Researcher: The target is a CDI immunity protein domain-containing protein from Gammaproteobacteria.

Target sequence: MEHGFVFDINDNDVLWILKYCLNLMSDTSRFAEKIHQLLDDGETGGQVEWGIHRWNEFASIEYEIDEFDGYRAFMGPEEHGEGHSEYIDVYFDIKTLKDLLCQVCDWYITQYPEQKNDILSIRDKYSF

Starting nanobody, numbered sequentially: QVQLVESGGGLVQAGGSLRLSCAASGFTTSDRYEHWYRQAPGKEREWVAAIKAVDGETHYADSVKGRFTISRDNAKNTVYLQMNSLKPEDTAVYYCNVKAYLGRFDFERYWGQGTQVTVSS

Structure prediction before any mutation:
């Protein structure tokens, strides 16, 4: 059973963590709102150990990470299924994020046509 | 409904003090942090301070450490930002903010409408 948009990910995909987070992000009626969270507030995610965010000074406290440019996607042990690894992550720029979001938005509109105008408005607001 | 209302902003001379308040309603005390952010003209919104509602643990941006103090009155469900030794670069609209989880896989971030702080040289 599909829970959201599914990227065609192979074993060598360096962005698989981000793509999985985008799958979780799209598995809700609140997808447009989560895009807004991410691009305006700088963070989206959930309590069960996943997120996509850019850096701010509180992130060093919340996630115990150093300052970085661009965006970070992460998953905790319960989400990624790796052995005893604590968190896994990937770093990427906003162009990469927007390119992938565009694909998810196109899919989302076909699945939830009643939200088409909300999605198009968000894409216009953030230029992607 | 979660509502956050800031107050206490104003015009003050450099070196002065102000105390901001954020009255909160529509949510219960939890492990979450309550935050102050600020946004100066032409700049991106930046984090200023955080307090953890359940135990009062506090954190501050380097730019305000030693000058600003965040605190909470649980009986009034109100967060305060005591701002001392104010500088012109502290001029901004100040927002309070809370991240509230909506189950295991989602959260919502709530913002107040903001209160203007202007520090004259």
């Amino acid at each position: 059973m599909e829970h959201g948009f599914v990227f065609d990910i192979n074993d060598n995909d360096v962005l698989w963590i981000l793509k999985y987070c985008l799958n979780l992000m799209s598995d809700t009626s609140r997808f447009a709102e989560k895009i807004h969270q991410l691009l305006d507030d700088g963070e989206t995610g959930g309590q069960v150990e996943w997120g996509i965010h850019r850096w701010n000074e509180f992130a060093s406290i919340e996630y115990e990470i150093d300052e970085f440019d661009g965006y970070r996607a992460f998953m905790g042990p319960e989400e990624h299924g790796e052995g005893h690894s604590e968190y896994i992550d990937v770093y990427f720029d906003i162009k990469t994020l927007k390119d992938l979001l565009c694909q998810v938005c196109d899919w989302y509109i076909t699945q939830y046509p009643e939200q088409k105008n909300d999605i198009l408005s968000i894409r216009d607001k953030y230029s992607f | 409904q979660v509502q956050l209302v800031e107050s206490g902003g104003g015009l003050v001379q450099a070196g002065g003090s102000l105390r901001l308040s954020c009255a909160a309603s529509g949510f219960t005390t939890s492990d979450r942090y309550e935050h102050w952010y600020r946004q100066a003209p032409g700049k991106e919104r930046e984090w200023v301070a955080a307090i953890k509602a359940v135990d009062g643990e506090t954190h501050y941006a380097d730019s305000v450490k030693g000058r600003f103090t965040i605190s909470r009155d649980n009986a009034k469900n109100t967060v305060y930002l005591q701002m001392n030794s104010l500088k012109p670069e502290d001029t901004a609209v100040y927002y309070c903010n809370v991240k509230a989880y909506l189950g295991r896989f989602d959260f919502e971030r709530y913002w107040g409408q903001g209160t203007q702080v202007t520090v004259s040289s």

Modeller: Every structure and binding effect here is a computational prediction, not a measurement.

Researcher: The binder's CDR3 residue Leu102 only grazes target Arg30. Does p.Leu102Phe reduce affinity?

Modeller: Yes, predicted affinity falls sharply. Phe102 finds no lasting contact, and its neighbours rearrange their backbone hydrogen bonds. The ring probably unsettles the loop.

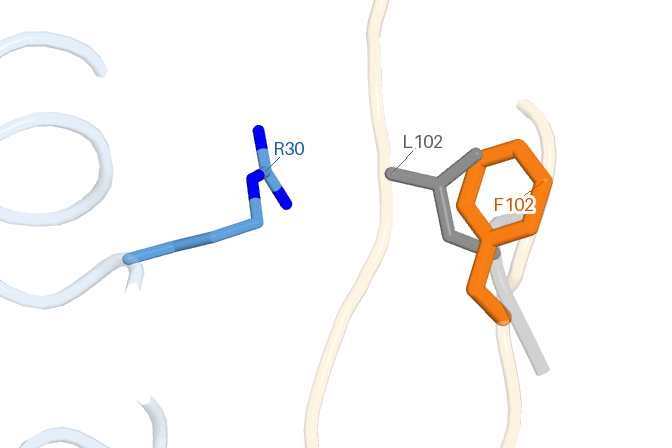
The p.Leu102Phe site beside Arg30, with the old side chain gray, the new orange and target residues blue. Dashes in these pictures mark polar contacts in a single prediction; a bond that most other predictions lack is treated as absent in the text.

Researcher: In CDR3, Arg104 rests on target Val48 and forms backbone hydrogen bonds with it and Gln47. What's the verdict on p.Arg104Pro?

Modeller: Favorable: stronger predicted binding, making this candidate the incumbent. Pro104 keeps the Gln47 bond, and binder Phe105 now packs against target Glu49. Proline may hold the loop in a suitable shape.

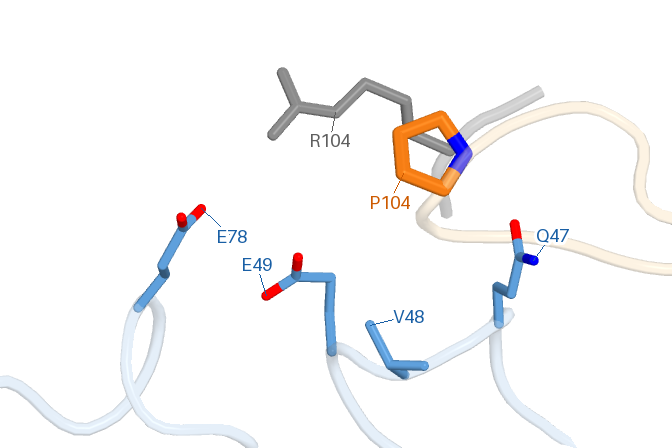
The p.Arg104Pro site with target Gln47, Val48, Glu49 and Glu78.

Researcher: CDR3's Phe107 lies against target Gln37 and Glu43 through Gly46, its backbone hydrogen-bonding to Gln37. Does p.Phe107Tyr strengthen or weaken the complex?

Modeller: It strengthens the modelled complex and joins the incumbent. Tyr107 keeps most of the packing and adds a hydrogen bond to Glu43's backbone, so the hydroxyl likely explains the gain.

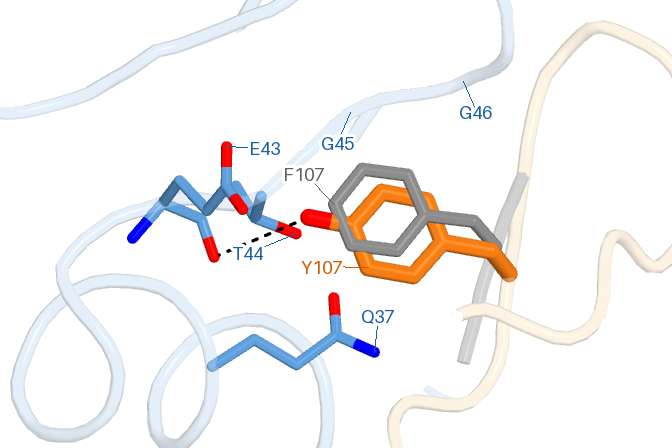
The p.Phe107Tyr site with target Gln37 and Glu43 through Gly46.

Researcher: The incumbent's Pro104 bonds to target Gln47's backbone and touches Glu49. Predict the outcome of p.Pro104Asn.

Modeller: Complex formation is predicted to be strongly disfavored. Asn104 makes no stable contact, and binder Phe105 takes over the Gln47 bond. That slippage suggests proline's rigidity keeps the loop aligned.

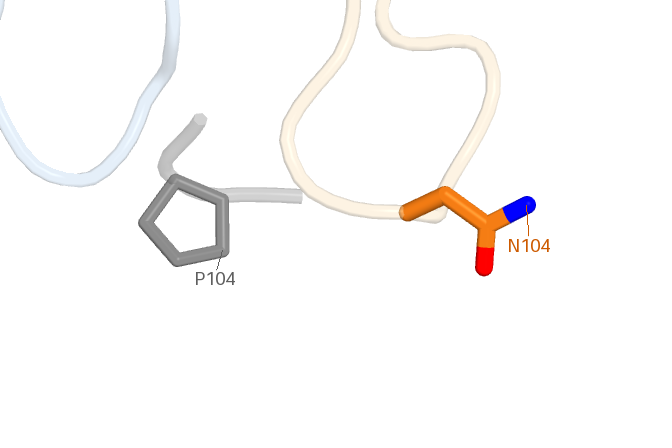
The p.Pro104Asn site, with the old binder overlaid on the new pose and no target residue near enough to draw.

Researcher: Binder Tyr107 hydrogen-bonds to target Gln37 and Glu43 and covers Thr44 through Gly46. Does p.Tyr107Trp gain or lose affinity?

Modeller: It loses much predicted affinity. Trp107 still packs there but makes neither hydrogen bond, and binder Pro104 loses its contacts. The larger ring probably displaces the loop.

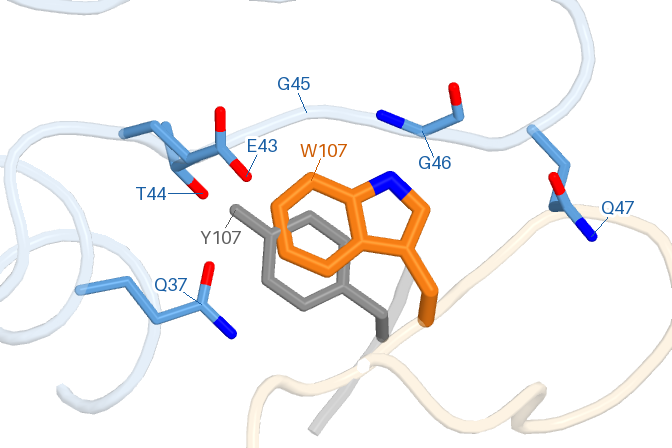
The p.Tyr107Trp site with target Gln37 and Glu43 through Gln47.

Researcher: CDR3's Arg109 packs against target Asp41 and Glu43, forming a salt bridge with the latter. Does p.Arg109Asn reduce affinity?

Modeller: No, it raises predicted affinity and is carried forward. Asn109 hydrogen-bonds to Asp41. A short polar group may fit better here, and binder Lys99 already pairs with Glu43.

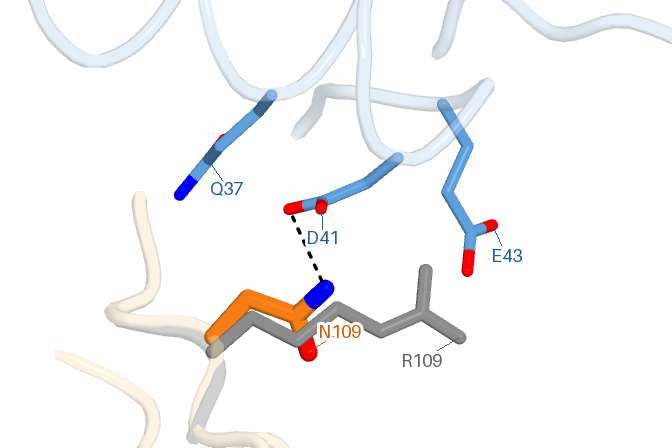
The p.Arg109Asn site with target Gln37, Asp41 and Glu43.

Researcher: Binder Tyr107 retains its contacts, and its backbone now also bonds to target Arg30. What's the verdict on p.Tyr107Asn?

Modeller: Very unfavorable: much weaker predicted binding. Asn107 hydrogen-bonds to Gln37 and Gly45, but packs only against Gly45. Those bonds apparently cannot replace a flat ring lying across exposed glycine backbone.

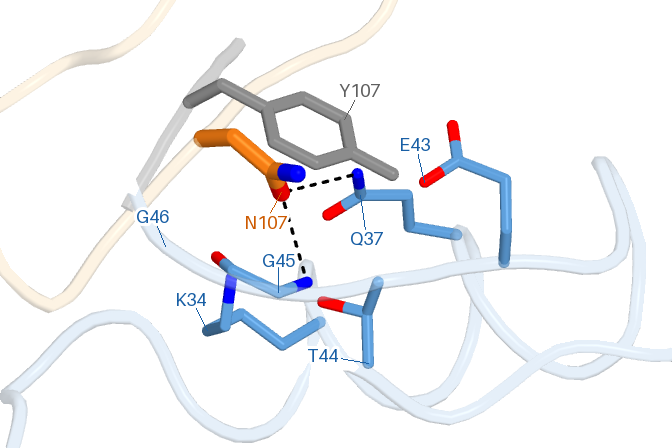
The p.Tyr107Asn site with target Lys34, Gln37 and Glu43 through Gly46.

Researcher: In CDR2, Ala50 touches target Phe58. Does p.Ala50Phe strengthen or weaken the complex?

Modeller: It greatly weakens the modelled complex. Phe50 still meets Phe58, but several CDR3 contacts disappear. Binder Tyr33, His35 and Trp47 already surround Phe58, so another ring probably crowds it and shifts the nanobody.

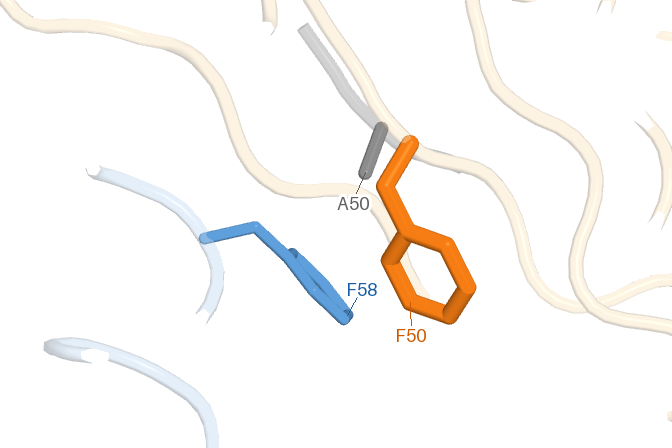
The p.Ala50Phe site with target Phe58.

Researcher: CDR3's Asp106 forms salt bridges with target Arg30 and Lys34. Predict the outcome of p.Asp106Asn.

Modeller: Complex formation is predicted to be heavily disfavored. Asn106 manages only a hydrogen bond to Lys34, and binder Phe105 leaves target Glu49 and Trp50. With shape nearly unchanged, the lost charge is the likely cause.

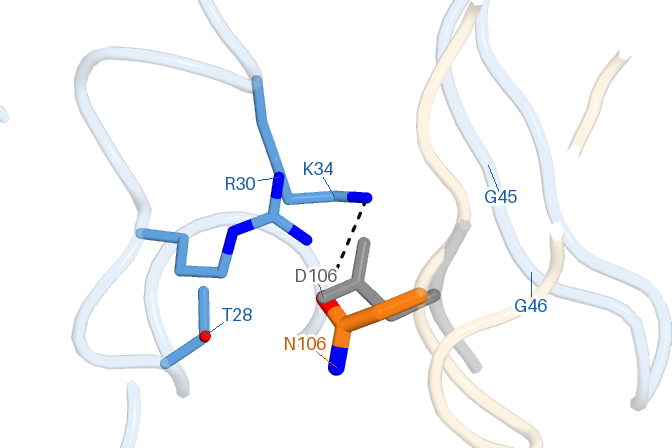
The p.Asp106Asn site with target Thr28, Arg30, Lys34, Gly45 and Gly46.

Researcher: The incumbent's Tyr107 hydrogen-bonds to target Glu43's backbone. Does the reversion p.Tyr107Phe gain or lose affinity?

Modeller: It loses predicted affinity, though less than with tryptophan or asparagine. Phe107 preserves the packing but lacks the bonds to Glu43 and Arg30. The ring seems to do most of the work, with the hydroxyl adding more.

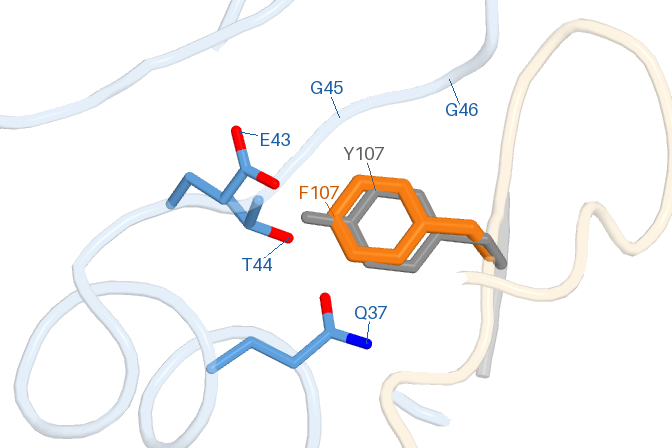
The p.Tyr107Phe site with target Gln37 and Glu43 through Gly46.

Researcher: Lys99, in CDR3, forms a salt bridge with target Glu43. Does p.Lys99His reduce affinity?

Modeller: Yes, the predicted drop is large. His99 offers just a hydrogen bond, and binder Tyr107 loses its bond to Glu43. Shorter and mostly uncharged, histidine probably secures this glutamate less well.

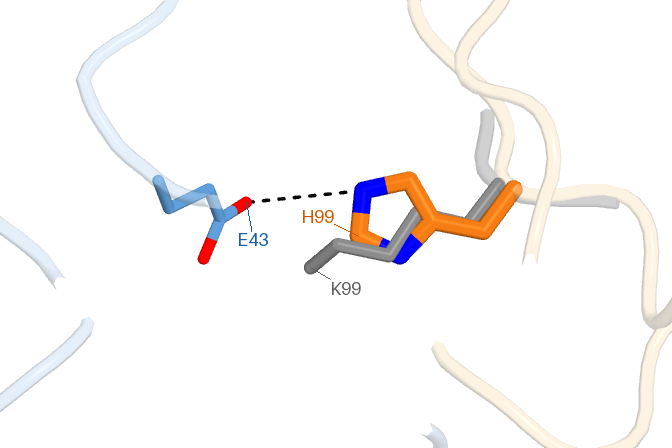
The p.Lys99His site with target Glu43.

Researcher: CDR3's Tyr101 rests on target Gly46 and Gln47. What's the verdict on p.Tyr101Phe?

Modeller: Indifferent: no real predicted change, so the incumbent stays. Phe101 touches the same residues, suggesting this hydroxyl contributes little.

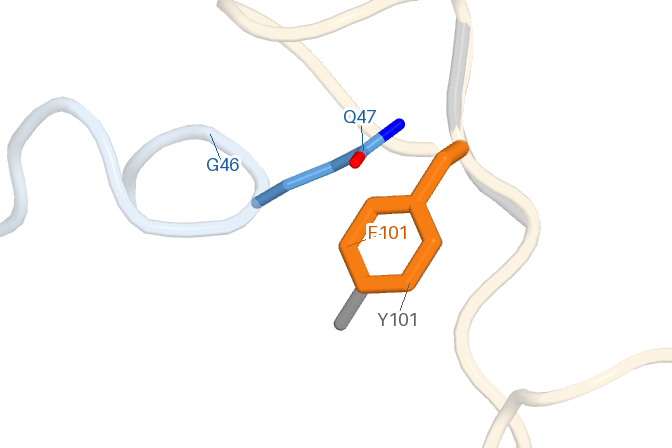
The p.Tyr101Phe site with target Gly46 and Gln47.

Researcher: Binder Asn109 hydrogen-bonds to target Asp41. Does p.Asn109Lys strengthen or weaken the complex?

Modeller: It weakens the modelled complex. Lys109 forms a salt bridge with target Glu43, as arginine did, but the Asp41 hydrogen bond goes, along with binder Tyr107's bond to Glu43. Long, positive side chains seem to fit less well, despite the acidic surroundings.

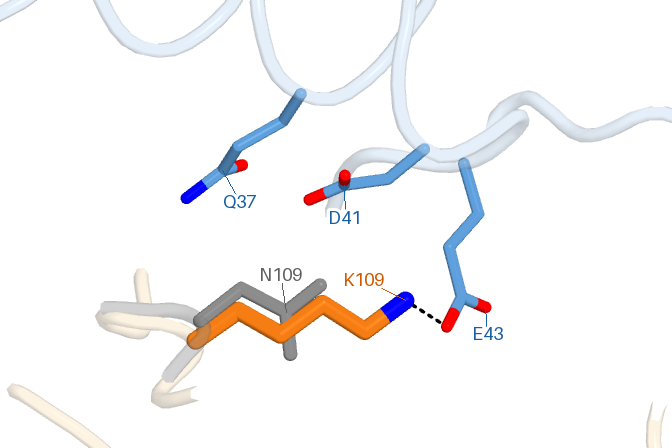
The p.Asn109Lys site with target Gln37, Asp41 and Glu43.

Researcher: Binder Tyr101 still lies against target Gly46 and Gln47. Predict the outcome of p.Tyr101Asp.

Modeller: It is predicted to leave complex formation about the same, and is not retained. Asp101 gives up Gly46 but touches and hydrogen-bonds to Gln47. Even the ring appears dispensable here.

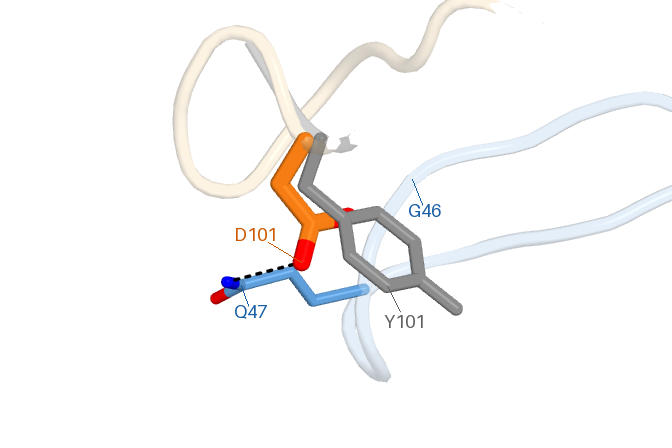
The p.Tyr101Asp site with target Gly46 and Gln47.

Researcher: Binder Asp106 pairs with target Arg30 and Lys34. Does p.Asp106Leu gain or lose affinity?

Modeller: It loses a great deal of predicted affinity. Leu106 merely brushes those residues and Gly45, while neighbouring packing loosens. As with asparagine, a neutral side chain likely leaves two positive charges poorly matched.

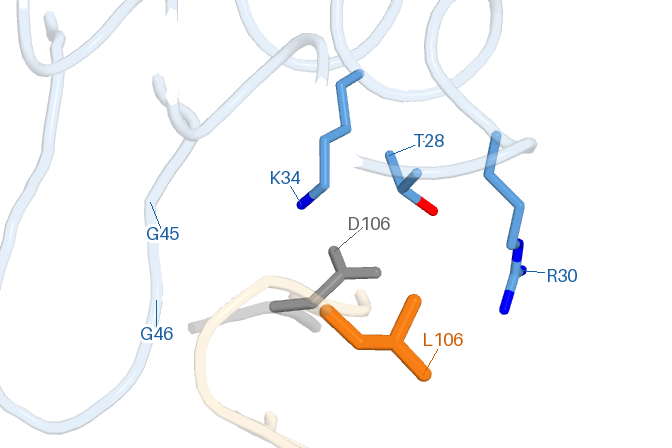
The p.Asp106Leu site with target Thr28, Arg30, Lys34, Gly45 and Gly46.

Researcher: CDR3's Phe105 packs against target Glu49 and Trp50, its backbone hydrogen-bonding to Trp50. Does p.Phe105Leu reduce affinity?

Modeller: Yes, predicted affinity drops. Leu105 instead meets target Leu24 and Asp27, with a backbone bond to Lys34. These contacts apparently fall short of an aromatic ring against tryptophan.

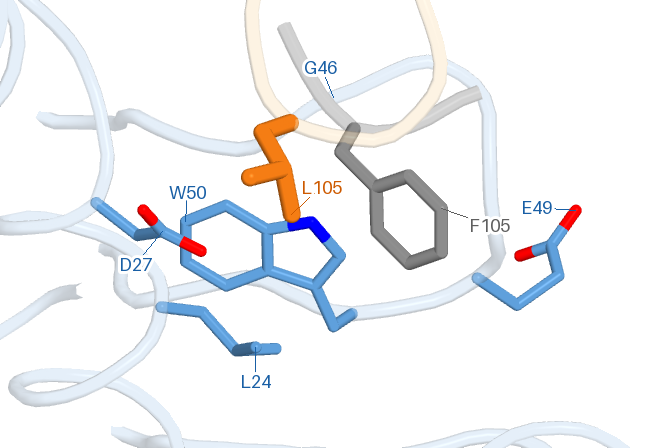
The p.Phe105Leu site with target Leu24, Asp27, Gly46, Glu49 and Trp50.

Researcher: With the incumbent's Phe105 against target Glu49 and Trp50, what's the verdict on p.Phe105Asn?

Modeller: Strongly unfavorable: far weaker predicted binding. Asn105 touches and hydrogen-bonds to Trp50 but loses Glu49. It fares worse than leucine, suggesting that nonpolar bulk matters here.

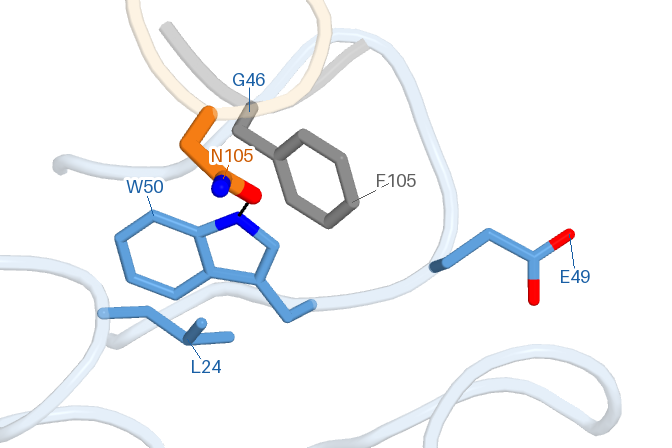
The p.Phe105Asn site with target Leu24, Gly46, Glu49 and Trp50.

Researcher: Which candidate is best overall?

Modeller: The one carrying the substitutions p.Arg104Pro + p.Phe107Tyr + p.Arg109Asn. It is predicted to bind far better than the starting nanobody, with a confidently modelled interface.

Final sequence: QVQLVESGGGLVQAGGSLRLSCAASGFTTSDRYEHWYRQAPGKEREWVAAIKAVDGETHYADSVKGRFTISRDNAKNTVYLQMNSLKPEDTAVYYCNVKAYLGPFDYENYWGQGTQVTVSS

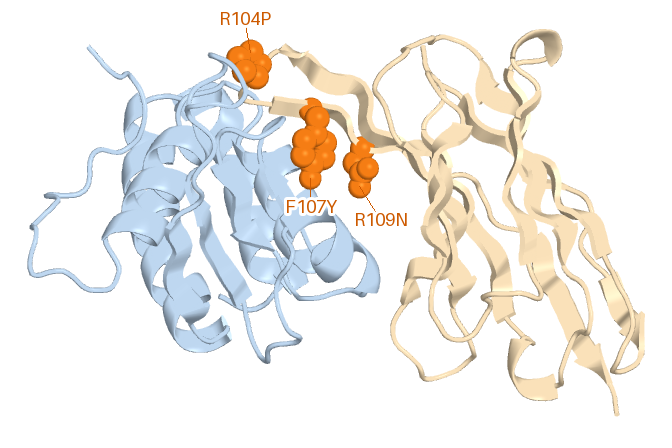
The final complex, target pale blue and binder pale orange, with side chains that differ from the start as orange spheres.

Researcher: What does this target want from a binder?

Modeller: The predictions favor a well-aligned CDR3, with rigid proline at 104 beside target Gln47 and an aromatic ring at 105 against Trp50. They favor a negative charge at 106 for target Arg30 and Lys34, and tyrosine at 107, covering Thr44 through Gly46 and bonding to Glu43's backbone. Lysine at 99 suits target Glu43, while short, neutral asparagine at 109 suits Asp41.

Outside CDR3, binder Tyr33, His35, Trp47 and Ala50 surround target Phe58, and framework Arg45 and Trp111 engage Asp41, though of these only position 50 is varied. Position 101 tolerates both replacements tried. The predictions argue against larger side chains at 50, 102 and 107, losing the rings at 105 or 107, neutralizing 99 or 106, and long positive side chains at 109.